Engineer: The target is a BolA-like protein: MFNVVRTMATRVSGGPIELCIREKLTSQLSPVVLEIRNDSWKHASHHGLRPEGNTTESHFKIDIVSEAFQGKSQPARHRMIYAILDDEIKNKGVHALQMKTKTPTEANK

The starting minibinder is: QPEIRRFELIFLYFKAKDGNYYALMESMTVVGDDRDYARSLLRIDPKTKELTLVEESRSKEDKVIKALKELGFDYDEDNSDYGDLTLEEVLAQ

Predicted starting complex, target first:
């Protein structure tokens, strides 16, 4: 069923913000692995840190493997991603991220 | 006046030697075109998931790194594995 697997692997089922995140990270970082998970359902909280108008695409977990991270500390890698996703953070209600940022060498351990 | 917006990144969860659960967070405050970063150590209530600020640092001297060491967590900014565990996985430890 190898043809079915290939077809399924190219299908993305996410909201408009998730698709935009995927597009930008792919374009800017050329990742060999990019997994994006919407965790907003886990964080439906009354703590007041989430934008009221975006309760469905406000929290993401991003697992990304890219050569672009070579030689950069974890904070530096996170700030690269903040810059790439600036509009989503400032204007579209992305309120929180969790990230796993690795080079291909780090990911093969 | 300038609009102020705060964004939070929780980039690791851990259980400390004292038996409590913690998160390490970076926050970014956006004021116009400026960004101001802080690092925060938070304690997590394992039942409510409520966060309590333990320590925060914006300075060259990183009080959060010192607090982490006292909790038995030797923070290494080059460690790529910190995002491997979810909060639920850490709470199950």
């Amino acid at each position: 069923m190898f043809n079915v697997v290939r077809t399924m692997a190219t299908r993305v089922s996410g909201g408009p913000i998730e698709l935009c995140i995927r597009e930008k990270l792919t374009s800017q970082l050329s990742p060999v692995v990019l997994e994006i998970r919407n965790d907003s359902w886990k964080h439906a909280s009354h703590h007041g840190l989430r934008p009221e108008g975006n309760t469905t695409e406000s929290h993401f977990k991003i697992d990304i493997v890219s050569e672009a991270f070579q030689g950069k500390s974890q904070p530096a890698r996170h700030r690269m991603i903040y810059a790439i996703l600036d509009d989503e953070i400032k204007n579209k209600g992305v309120h929180a991220l969790q990230m796993k940022t690795k080079t291909p060498t780090e990911a093969n351990k | 006046q300038p609009e102020i917006r705060r964004f939070e990144l929780i980039f690791l969860y851990f259980k400390a030697k004292d038996g409590n659960y913690y998160a390490l967070m970076e926050s970014m405050t956006v004021v116009g075109d400026d960004r101001d970063y802080a690092r925060s150590l938070l304690r997590i209530d394992p039942k409510t998931k409520e966060l309590t600020l333990v320590e925060e640092s914006r300075s060259k001297e990183d009080k959060v790194i010192k607090a982490l060491k006292e909790l038995g967590f030797d923070y290494d900014e080059d460690n790529s594995d910190y995002g491997d565990l979810t909060l639920e996985e850490v709470l199950a430890q």

Where do they meet?

Analyst: The binder's first strand pairs with the target's backbone around H95 and L97, while its side chains reach a target helix bearing H78, R79 and Y82. All structures and binding effects here are computed, not measured, and may be mistaken.

Engineer: The start is our first incumbent. Should its E8D mutant bind worse?

Analyst: No, it should bind about the same. Binder E8 hydrogen-bonds to target H95, backbone to backbone. The shorter aspartate only grazes H95, with no apparent penalty.

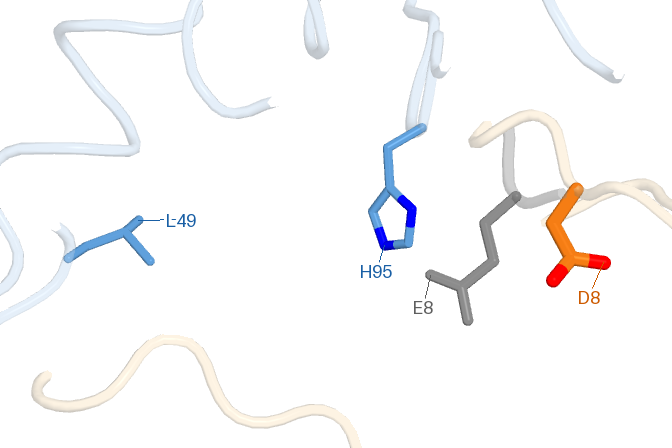
E8D beside target L49 and H95, with the old side chain gray, the new one orange and target residues blue. In every panel, a dashed line is a polar contact in that particular model; a bond that most other predictions lack is treated as absent in the text.

Engineer: True or false: R5W weakens binding.

Analyst: False; predicted binding holds. The first-strand arginine hydrogen-bonds to the backbone of target I89, K90 and V94. Tryptophan instead rests against K90, perhaps a roughly even trade.

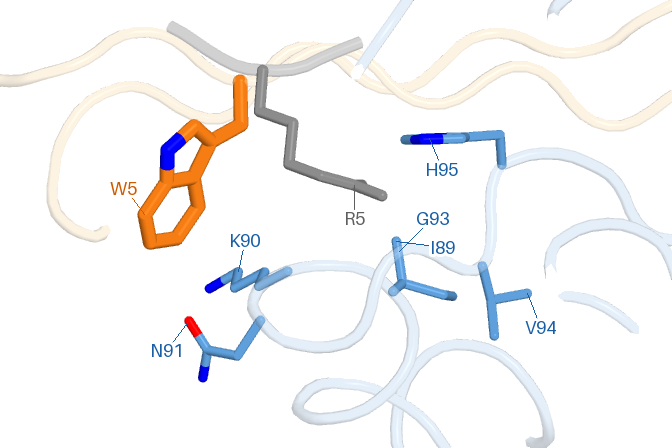
R5W with target I89, K90, V94 and H95.

Engineer: Does L9F improve binding?

Analyst: No, it is predicted to be neither better nor worse. The first-strand leucine touches target H78, Y82 and L97 through M99. Phenylalanine keeps Y82 and L97 and reaches I89, but binder F7 loses contacts, suggesting the rings compete for room.

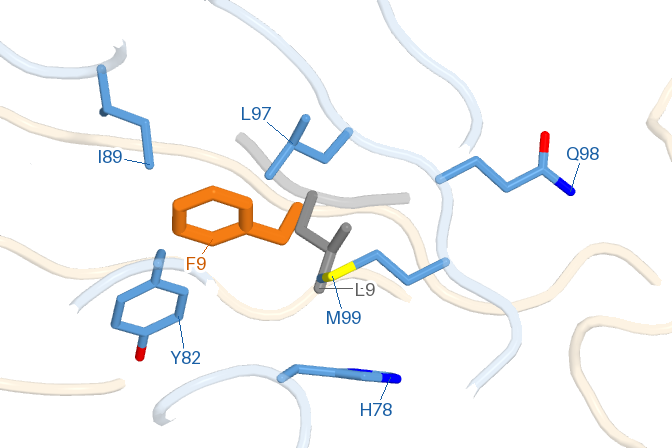
L9F with target H78, Y82, I89 and L97.

Engineer: Does L9N bind more tightly or more loosely?

Analyst: More tightly, by prediction, so it becomes the incumbent. Asparagine keeps leucine's contact with target H78 and adds hydrogen bonds to Y82 and the backbone of L97 and M99. Its small amide probably satisfies polar groups that leucine can only cover.

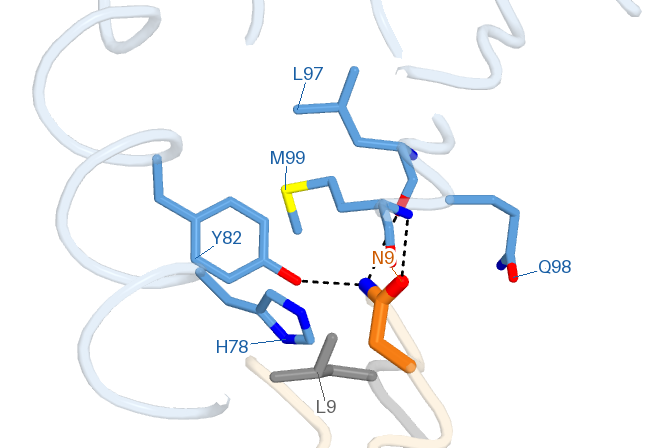
L9N, with the old binder overlaid on the new pose, beside target H78, Y82, L97 and M99.

Engineer: Should adding F7Q make binding worse?

Analyst: Yes, it should be worse than the incumbent. Binder F7, on the first strand, nestles against target Y82, I89 and V94 through L97. Glutamine retains most of these and hydrogen-bonds to A96's backbone, but the pose shifts. The ring likely fills this largely hydrophobic patch better.

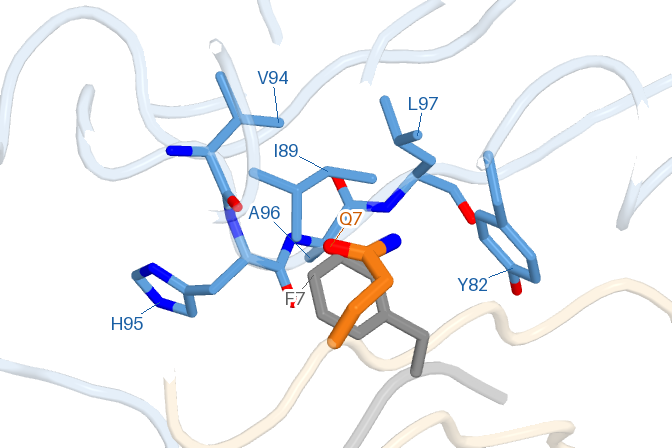
F7Q with target Y82, I89, A96 and L97.

Engineer: True or false: Y37M binds less well than the incumbent.

Analyst: True, according to the prediction. The third-strand tyrosine lies against target R79 and Y82, whereas methionine keeps only Y82. A flat ring may support the arginine better.

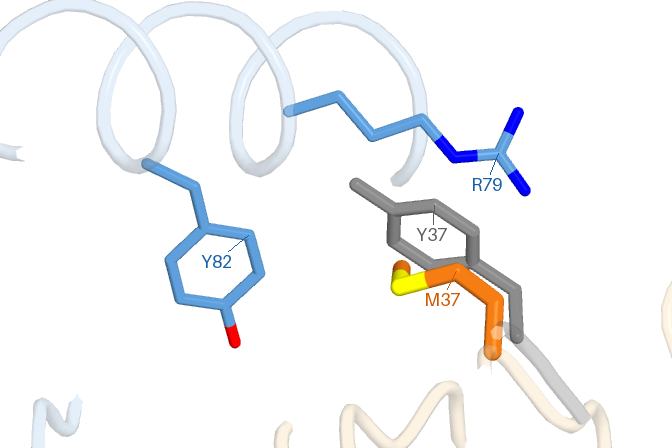
Y37M with target R79 and Y82.

Engineer: Is Y75A an improvement?

Analyst: No; computed binding is similar. This loop tyrosine only brushes target P75. Alanine loses that touch, while binder R39 comes to rest on P75.

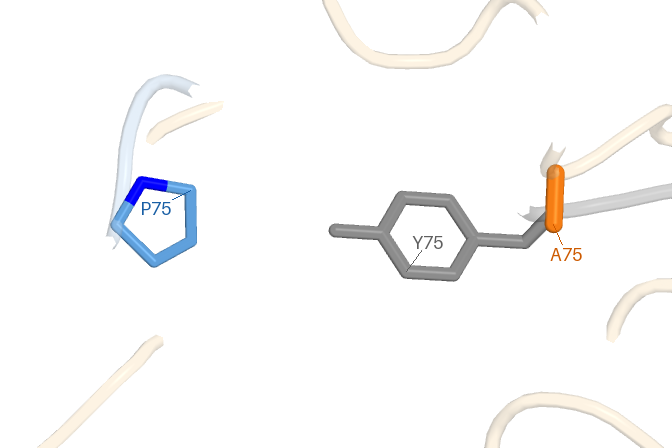
Y75A with target P75.

Engineer: Is S59P tighter or looser?

Analyst: Tighter in the model, so it joins L9N in the incumbent. The loop serine has no lasting target contact, and proline merely skims target R79, though binder E77 gains a hydrogen bond to target S73. Proline may stiffen the loop, but its own contacts don't explain the gain.

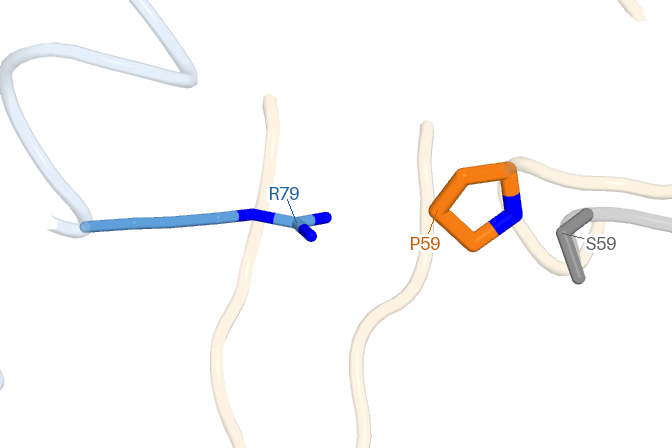
S59P with target R79.

Engineer: Should G32K bind worse than that incumbent?

Analyst: No, expect about the same. The loop glycine grazes target K90, and lysine finds no steady partner. Binder R35 loses its packing against target Y82, apparently at little cost.

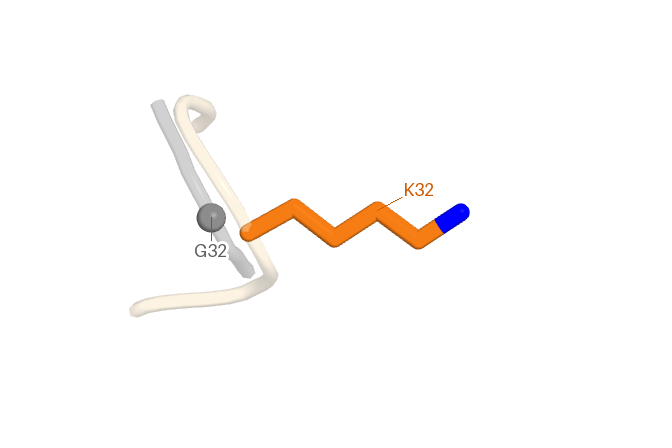
G32K, with no target residue near enough to draw.

Engineer: True or false: with N9H, the binder no longer binds as well.

Analyst: True; predicted binding is far worse. Histidine hydrogen-bonds to target H78 and M99's backbone, but forfeits asparagine's bonds to Y82 and L97. Binder F7, E8 and D33 also lose contacts. Polarity alone seems insufficient without the amide's size and geometry.

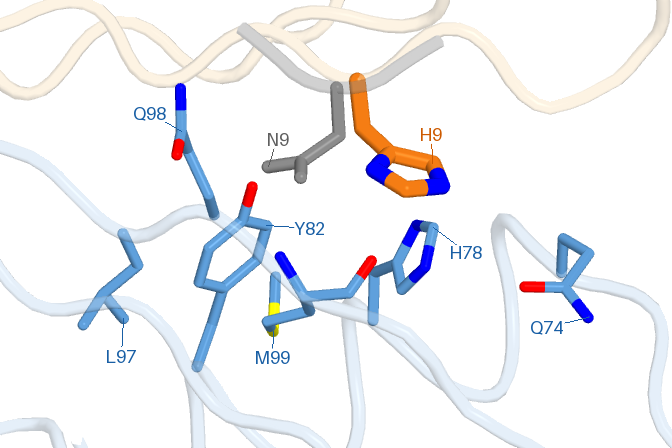
N9H with target H78, Y82, L97 and M99.

Engineer: Does F11N improve binding?

Analyst: No, it is a large predicted regression. The first-strand phenylalanine covers target Q74 and P75 at the start of the helix. Asparagine scarcely reaches Q74, H78 and M99, and binder E8 and E77 lose hydrogen bonds. This spot probably needs nonpolar bulk.

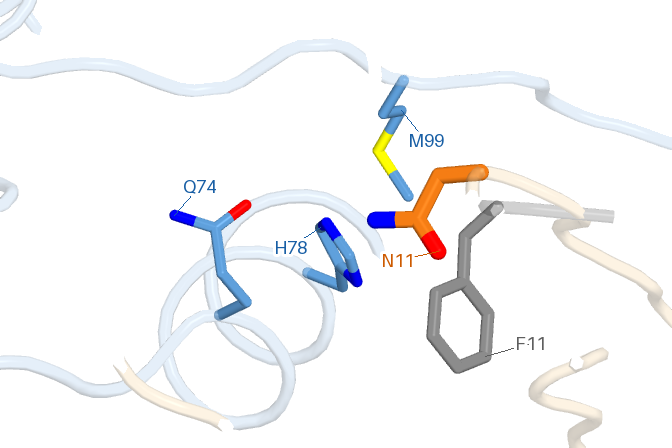
F11N, with the old binder overlaid on the new pose, beside target Q74, H78 and M99.

Engineer: Does E77Q tighten or loosen binding?

Analyst: Neither, as modelled. The loop glutamate hydrogen-bonds to target S73, which glutamine hardly touches, so that bond looks dispensable.

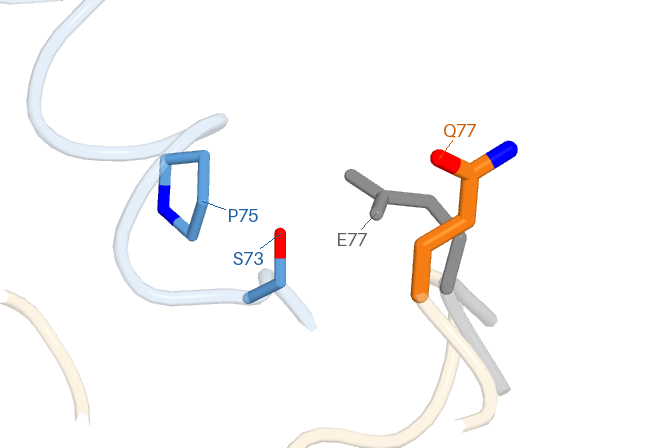
E77Q with target S73 and P75.

Engineer: Should the F7N mutant bind worse?

Analyst: Yes, weaker binding is expected. Asparagine hydrogen-bonds to target L97's backbone but keeps only Y82 of the ring's packing partners, and binder R5 and E8 lose hydrogen bonds. As with glutamine, a new bond seems a poor substitute for the ring.

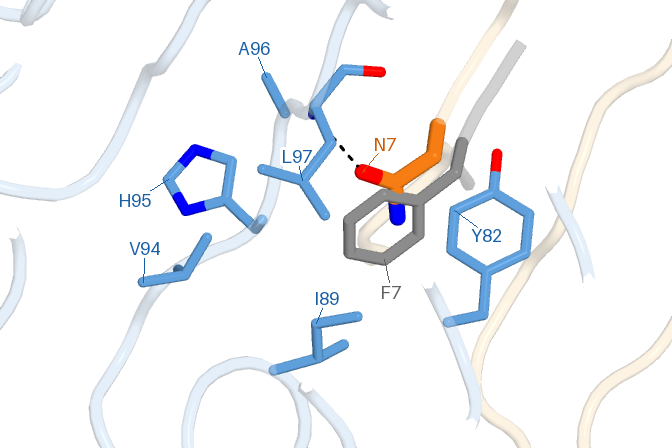
F7N with target Y82, I89, V94 and L97.

Engineer: True or false: D33N weakens binding.

Analyst: False; it should bind just as well. Neutralizing this loop aspartate reduces its salt bridge with target K90 to a glancing touch. Such pairs often contribute little when water competes for them.

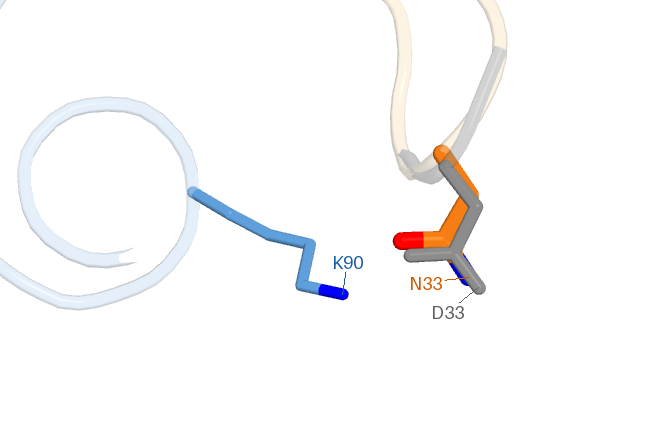
D33N with target K90.

Engineer: Is M28V an improvement?

Analyst: No, a predicted regression. Both residues contact target Y82 from the second strand, but binder E8 loses its backbone hydrogen bond to target Q98. Short, branched valine may fit less snugly, though the contacts leave the cause unclear.

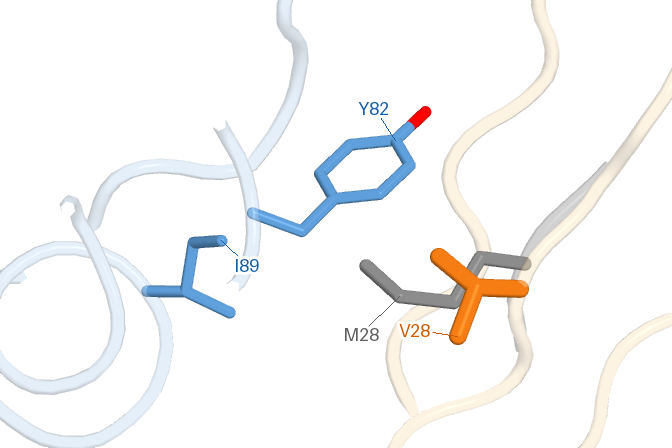
M28V with target Y82 and I89.

Engineer: Does E26S bind more tightly or more loosely?

Analyst: More tightly in the prediction, and the mutation is kept. The second-strand glutamate forms a salt bridge with target R79. Serine instead sits against P75 and hydrogen-bonds to H78. Binder F11 gains contact with target H78, while binder R35 leaves target Y82, and binder R39 no longer sits near the like-charged target R79. A closer fit and less repulsion may outweigh the losses.

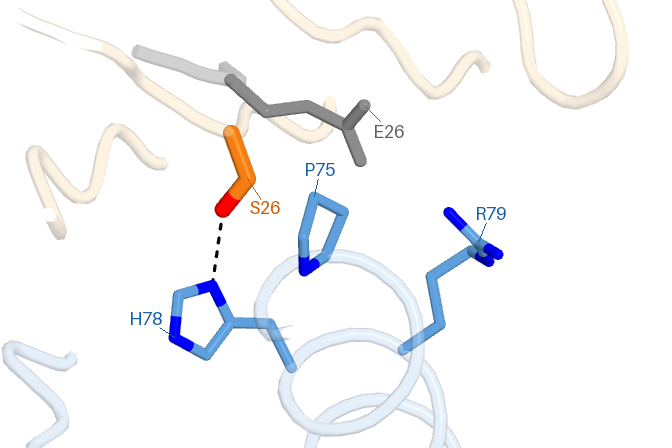
E26S with target P75, H78 and R79.

Engineer: Which design is best overall?

Analyst: L9N/E26S/S59P, predicted to bind far better than the start, with a confidently modelled interface: QPEIRRFENIFLYFKAKDGNYYALMSSMTVVGDDRDYARSLLRIDPKTKELTLVEESRPKEDKVIKALKELGFDYDEDNSDYGDLTLEEVLAQ

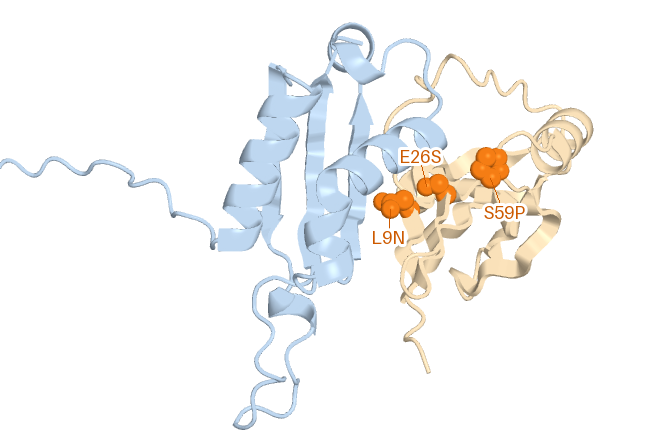
The final complex, with the target pale blue, the binder pale orange and the L9N/E26S/S59P side chains as orange spheres.

Engineer: What does this target want from a binder?

Analyst: The predictions favor a first strand with a small amide at position 9, bonding to target Y82 and the backbone of L97 and M99, flanked by phenylalanines at binder positions 7 and 11. Facing the target helix, they favor a small hydroxyl at 26, a long nonpolar methionine at 28 and an aromatic tyrosine at 37. Proline is preferred at loop position 59, for uncertain reasons.

Binder positions 5, 8, 32, 33, 75 and 77 tolerate the mutations tried. The predictions argue against amides at 7, asparagine at 11, valine at 28 and methionine at 37. Rings at 9 are also best avoided: phenylalanine only matches leucine, and histidine falls far below asparagine.